# Designing a minibinder for LSm3

The target is U6 snRNA-associated Sm-like protein LSm3, from Saccharomycetales.

Target sequence: MSTIQAEQQQDQQPLDLIRFQLDEYVLVKLRGARELKGKLQGYDSHCNMVLSDAEETIYTSNEDDDSENTSEEPIVKKTAMVFVRGDSVILISPIQ

Starting binder: DIDKIKTKEELFKFLEDLIIEKLSNSKELKKKRKKSKKLGKKYDFFILVNFPNKDIDYDEVLKELAKEHPGKVTALTQKTDFGIIVALLIRAN

In silico complex, binder last:
Amino acid sequence: MSTIQAEQQQDQQPLDLIRFQLDEYVLVKLRGARELKGKLQGYDSHCNMVLSDAEETIYTSNEDDDSENTSEEPIVKKTAMVFVRGDSVILISPIQ
Amino acid sequence: DIDKIKTKEELFKFLEDLIIEKLSNSKELKKKRKKSKKLGKKYDFFILVNFPNKDIDYDEVLKELAKEHPGKVTALTQKTDFGIIVALLIRAN
């Protein structure tokens, strides 16, 4: 693969699969225990994305604390439009 | 945990656990396929995962994974500036 011409476009790359989810809802797991669910409005070859009708879930991490408190629920935020940096993306999957 | 994957064995286990998780929900996937005719494609679900470790032989692991799940999993890879993207295409039978 390292000897393949760089100027040729390839439609069979993993990121090209994302195009079938344009205008569809996707789950995006991000670094920092964060997840996004939203409708895919755009993406690029660096995995940057724009999601609409988005719901962000932020999971709290208390791994160093043994407290049995009642505040272990994740934080949920809703946003009409959100930009996702590709370097923060761990996983993308359709929700349907 | 994805940052902790450094060996072929760890990669295989991570990917297989993902596949098993999605296949355990196969009843719901099949219900959506029957209720929505646009889901009648050759696969029920796909997952893209971005792995930061570029030193693993992903192609070898993915070939082994497909052998363990015949007819259910197809995989693709792509190099990026920040790692290796793996696409798993999953078909629940």

Every structure and outcome here comes from computer prediction rather than measurement.

## Round 1

Problem: The template, meaning the best design so far, is initially the starting binder. Its first-strand F46 rests against the target's L17, Q21 and P94. Is F46K a help, a hindrance or neither for predicted binding?

Solution: A large hindrance. The model can no longer place the binder reliably, probably because charged lysine suits this largely nonpolar patch poorly. The template stays.

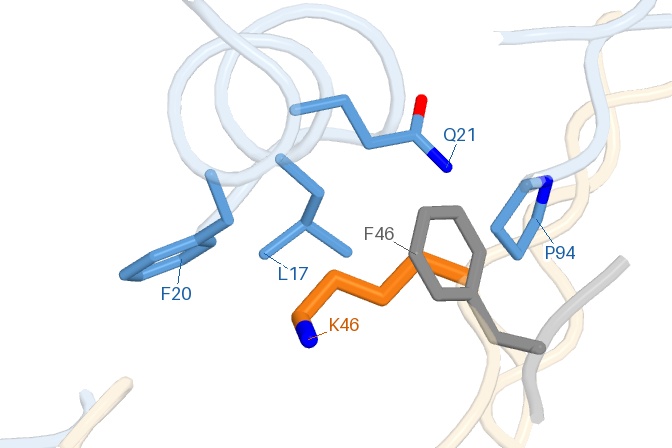
F46K beside target L17, F20, Q21 and P94, with the old side chain gray, the new one orange and target residues blue. Here and below, any dashes link polar atoms that lie close in one sampled model; only those that persist from model to model count as bonds in the text.

## Round 2

Problem: K38, in the binder's second helix, forms a salt bridge with target E24. Could K38Q give a tighter predicted hold?

Solution: No, the hold stays similar, and the change is dropped. Neutral glutamine loses the bridge and only grazes target F20, suggesting this charge pair contributes little.

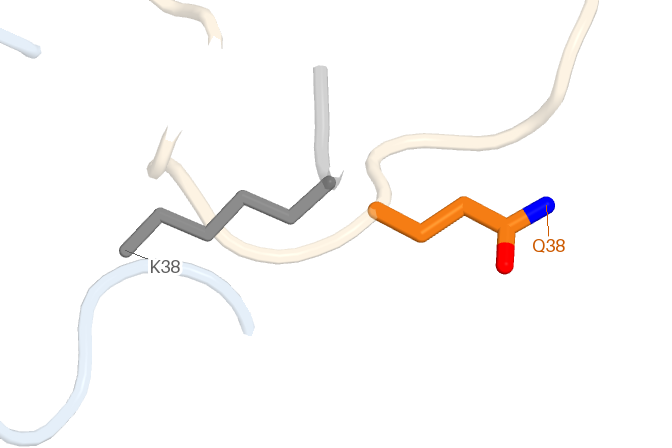
K38Q, with the old binder overlaid on the new pose and no target residue near enough to draw.

## Round 3

Problem: The binder's first-strand N50 lies against target I90, pairs with it backbone to backbone, and hydrogen-bonds to the backbone of target V89. Does N50Q make a better predicted binder?

Solution: Yes, and it enters the template. Q50 packs less on I90 but keeps both hydrogen bonds and adds one to the backbone of target G86. Glutamine's extra carbon probably gives the amide the necessary reach.

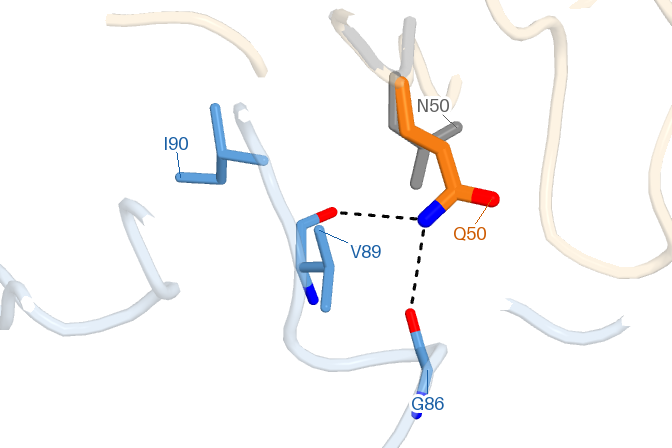
N50Q beside target G86, V89 and I90.

## Round 4

Problem: The binder's third-helix A66 has no lasting target contact, and second-strand T77 merely brushes target P14. True or false: with A66S and T77K, predicted binding falls below the template's.

Solution: False; it improves, and both changes are kept. S66 stays clear of the target, while K77 only brushes target Q13 and P14. The contacts neither explain the gain nor show which change matters.

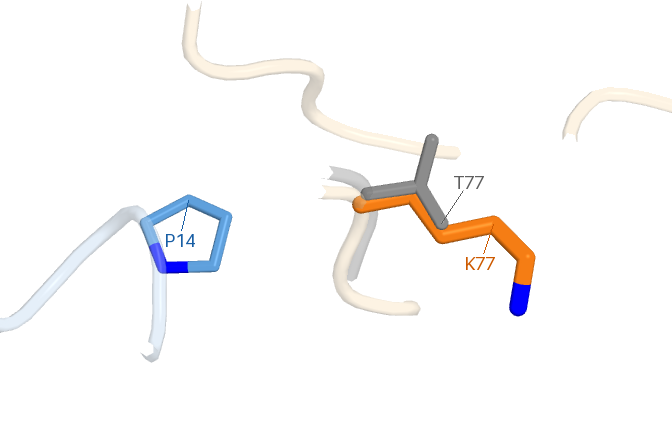
T77K near target P14.

## Round 5

Problem: The binder's first-strand F45 makes glancing contact with target P94. Does F45Y strengthen the modelled hold?

Solution: No, it stays roughly where it was, so F45 remains. Tyrosine packs against target S93 and P94 and hydrogen-bonds to both, at P94 through the backbone. These bonds may simply replace bonds to water.

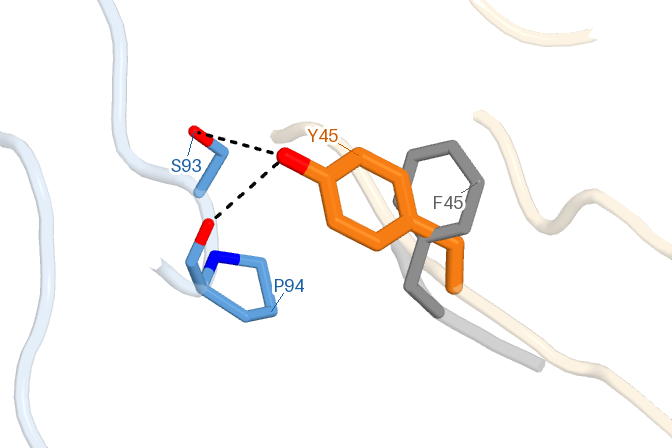
F45Y beside target S93 and P94.

## Round 6

Problem: The binder's second-strand Q78 lies against target P14 and L15 and hydrogen-bonds to the L15 backbone. In the model, does Q78I tighten or loosen the complex?

Solution: It loosens it, and Q78 stays. Isoluecine keeps only the P14 contact, and binder L76 loses touch with target Q12 and P14. Despite new packing elsewhere, losing the amide's hydrogen bond seems costly.

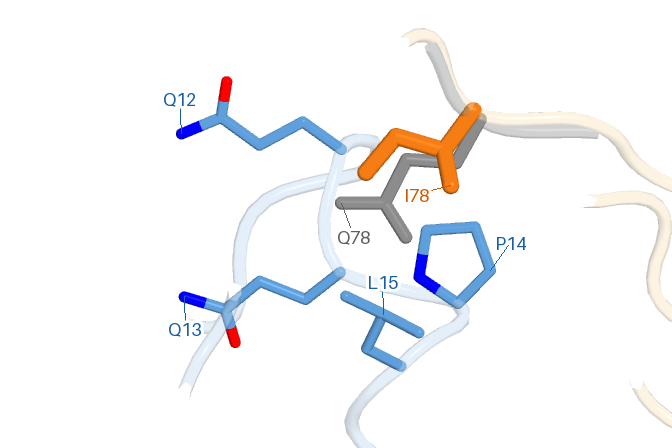
Q78I beside target Q12, Q13, P14 and L15.

## Round 7

Problem: Binder Q50 hydrogen-bonds to the backbones of target G86, V89 and I90. What is your verdict on Q50H for predicted binding: help, hindrance or neither?

Solution: A hindrance, so Q50 stays. Only the backbone pairing with I90 survives, and the binder's D81 loop loses contacts with target H46 and G86. A rigid ring probably cannot make the bonds that a flexible amide does.

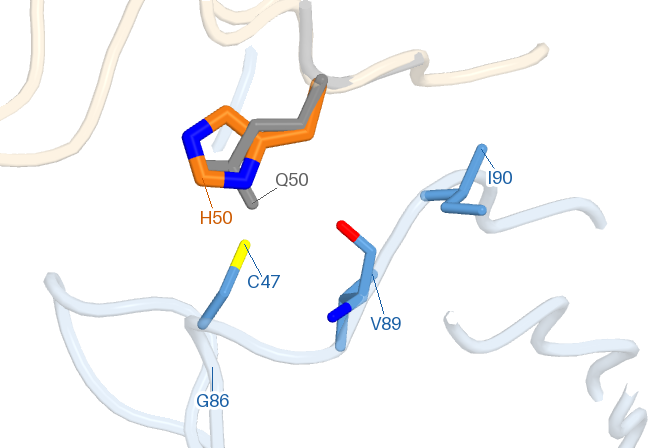
Q50H beside target C47, G86, V89 and I90.

## Round 8

Problem: K41, in a binder loop, has no persistent target contact. Could K41A tighten the predicted hold?

Solution: No, the hold is similar, and K41 remains. Alanine makes no lasting contact either, so shortening this side chain apparently costs little.

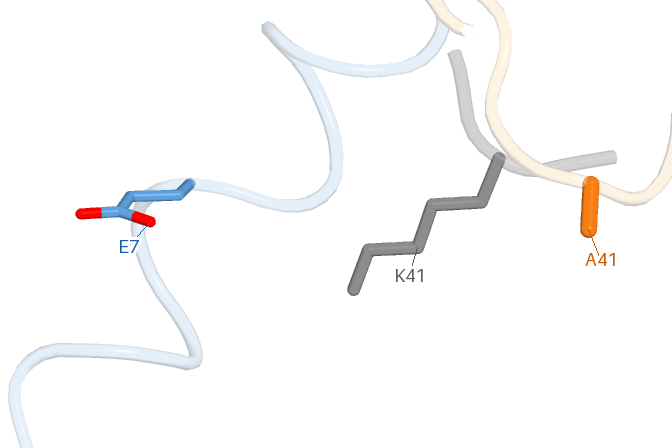
K41A with target E7.

## Round 9

Problem: The binder's second-helix K37 makes no regular target contact, while second-strand L76 leans on target Q12 and P14. Do K37D and L76I make a better predicted binder?

Solution: No, it is much the same, and neither is kept. D37 stays off the target. I76 retains only P14, while binder Q78 gains a hydrogen bond to target Q13, perhaps offsetting the loss.

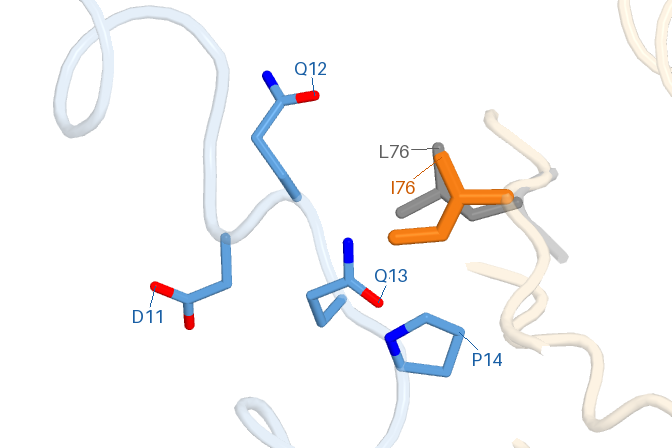
L76I beside target D11, Q12, Q13 and P14.

## Round 10

Problem: The binder's second-helix K32 hydrogen-bonds to the backbone of target I95. True or false: with K32F, the binder is expected to bind less well than the template.

Solution: False; predicted binding improves, and F32 joins the template. The ring lies across target P94, I95 and Q96, and binder F45 settles against target S93. Covering this partly nonpolar tail likely outweighs the lost hydrogen bond.

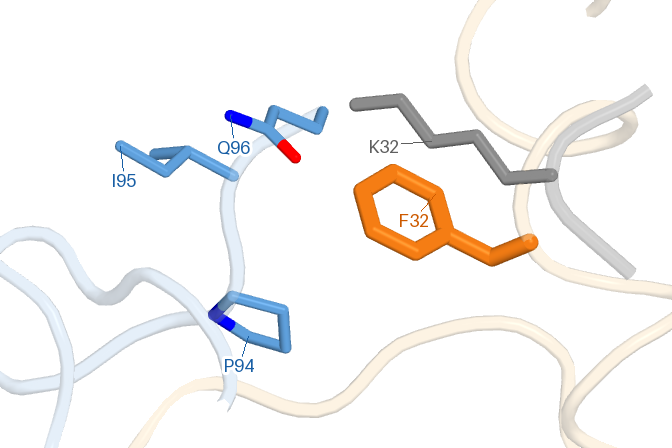
K32F beside target P94, I95 and Q96.

## Round 11

Problem: The binder's first-strand L48 nestles among target P14, I18 and I92, pairing backbones with I92. Binder Q78 contacts target Q13, P14 and L15, hydrogen-bonding to the last. Do L48Y and Q78R strengthen predicted binding?

Solution: No, it weakens, and both are dropped. Y48 keeps I92 but trades P14 and I18 for target L17, hydrogen-bonding to the L15 and L17 backbones. R78 only packs against L15. Tyrosine's bulk or Q78's lost bond, as in round 6, could be responsible.

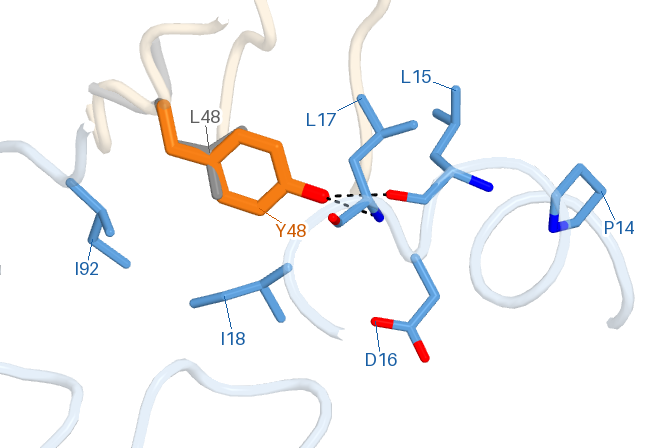
L48Y beside target P14, L15, D16, L17, I18 and I92.

## Round 12

Problem: Binder F46 covers target L17, Q21 and P94, while binder K77 skims target P14. Do F46L and K77P tighten or loosen the modelled complex?

Solution: They loosen it greatly, and the template stands. L46 reaches only L17, P77 still skims P14, and binder L48 loses P14. Leucine may underfill the patch, and proline, lacking a backbone NH, may disrupt the second strand; their effects cannot be separated.

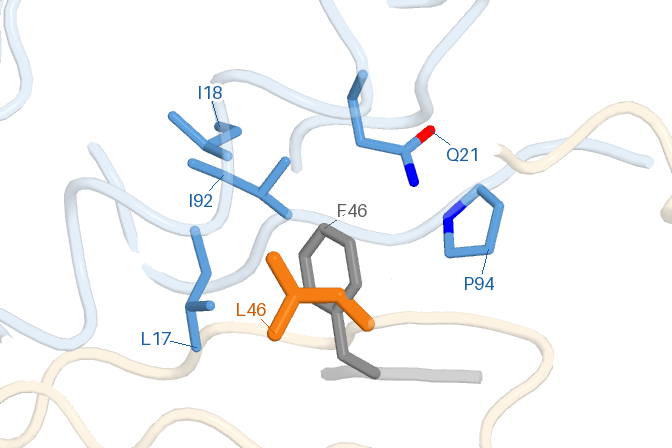
F46L beside target L17, I18, Q21, I92 and P94.

## Round 13

Problem: The binder's third-strand I85 sits against target P14 and L15. Would I85L help, hinder or do neither for predicted binding?

Solution: Neither, really, so I85 stays. Leucine touches the same residues, suggesting that either nonpolar shape fits.

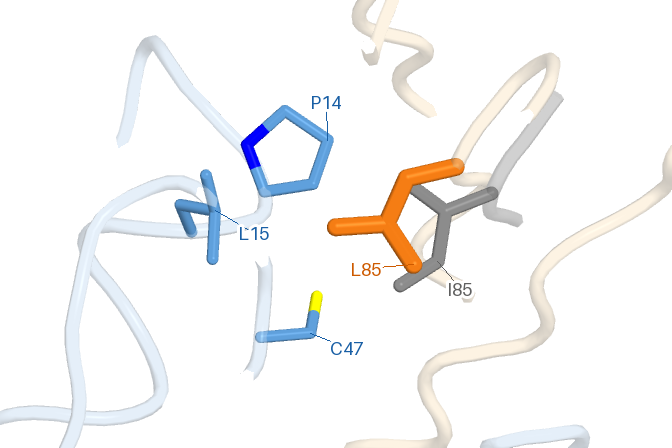
I85L beside target P14, L15 and C47.

## Round 14

Problem: On the binder's third strand, A87 contacts target P14 and L89 contacts target L17. Could A87M with L89Q give a tighter computed hold?

Solution: No, the hold stays similar, and neither is adopted. The longer M87 reaches target P14, L17 and I18, but polar Q89 hardly meets L17, and binder F32 loses target I95 and Q96. Gains and losses may cancel.

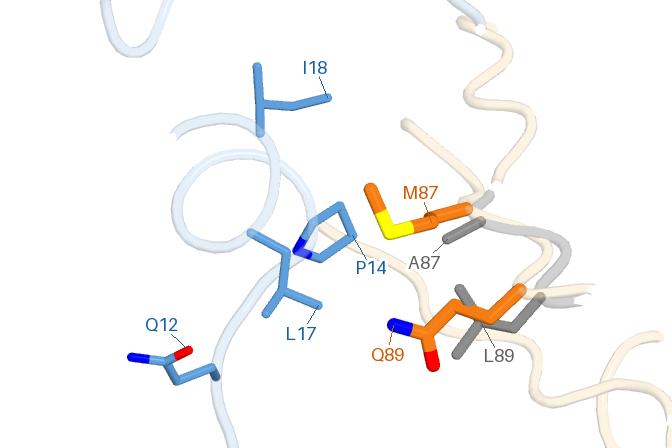
A87M and L89Q beside target Q12, P14, L17 and I18.

## Round 15

Problem: The binder's second-helix K35 forms a salt bridge with target E24, and binder F46 rests on target L17, Q21 and P94. Do K35E and F46Y make a better predicted binder?

Solution: No, a worse one, so both are discarded. E35 loses the bridge and only brushes target Q96, while Y46 keeps its partners and adds target I18. Repulsion from E24 or a poorly accommodated hydroxyl could explain the decline.

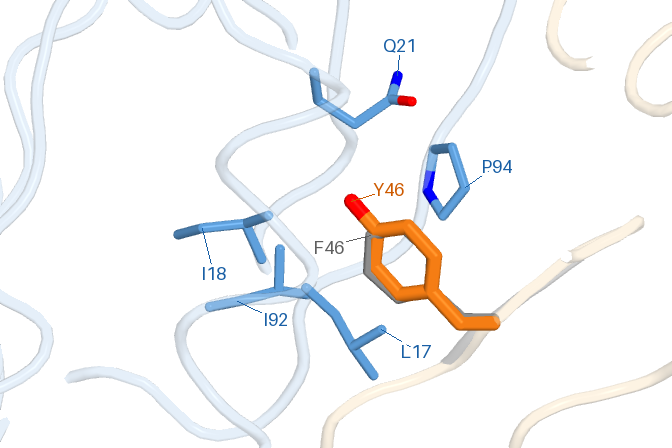
F46Y beside target L17, I18, Q21, I92 and P94.

## Round 16

Problem: Binder L48 fits among target P14, I18 and I92 and shares a backbone hydrogen bond with I92. True or false: L48K leaves predicted binding weaker than the template's.

Solution: True, by a wide margin, and L48 stays. No trustworthy binding arrangement emerges, probably because lysine brings a charge into a hydrophobic pocket.

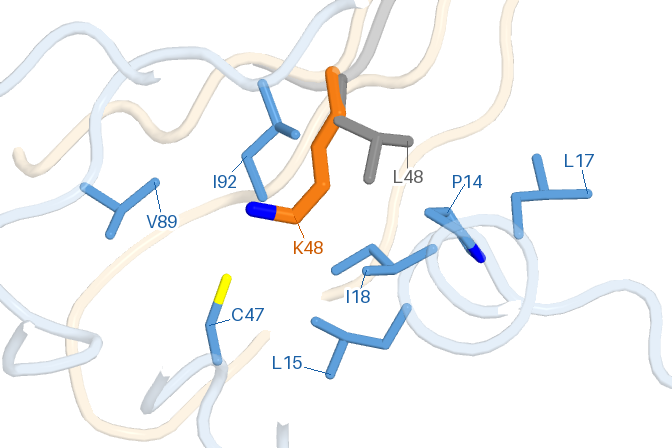
L48K beside target P14, L15, L17, I18, C47, V89 and I92.

## What this target wants

The best design is the round 10 template, carrying K32F, N50Q, A66S and T77K. Its predicted binding is far better than the starting binder's, and its interface is modelled with confidence.

Final binder: DIDKIKTKEELFKFLEDLIIEKLSNSKELKKFRKKSKKLGKKYDFFILVQFPNKDIDYDEVLKELSKEHPGKVTALKQKTDFGIIVALLIRAN

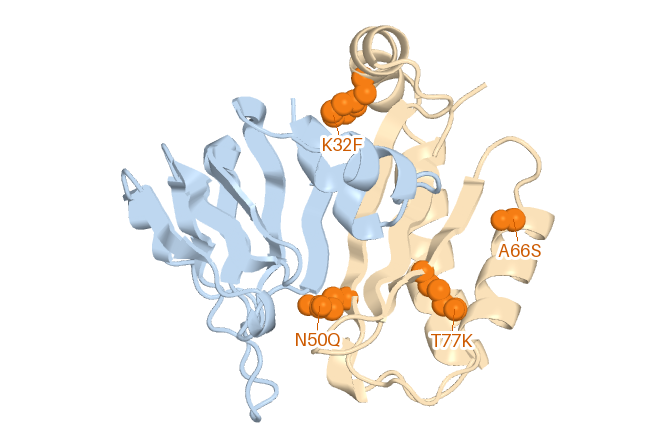
The final complex, with the target pale blue, the binder pale orange and side chains that differ from the start as orange spheres.

The predictions favor a binder strand that pairs with the target's backbone at I90 and I92, with nonpolar F46 and L48 covering the neighboring patch around target P14, L17, I18 and P94. They also favor glutamines at binder positions 50 and 78, which reach the target's backbone at G86, V89 and L15, and phenylalanine at 32 against the target's tail. Binder positions 38, 41, 45 and 85 tolerate the substitutions tried.

The models argue most strongly against lysine at binder position 46 or 48, and also against histidine at 50 and isoleucine at 78. F46L with K77P, L48Y with Q78R, and K35E with F46Y are disfavored as pairs, with individual blame unresolved.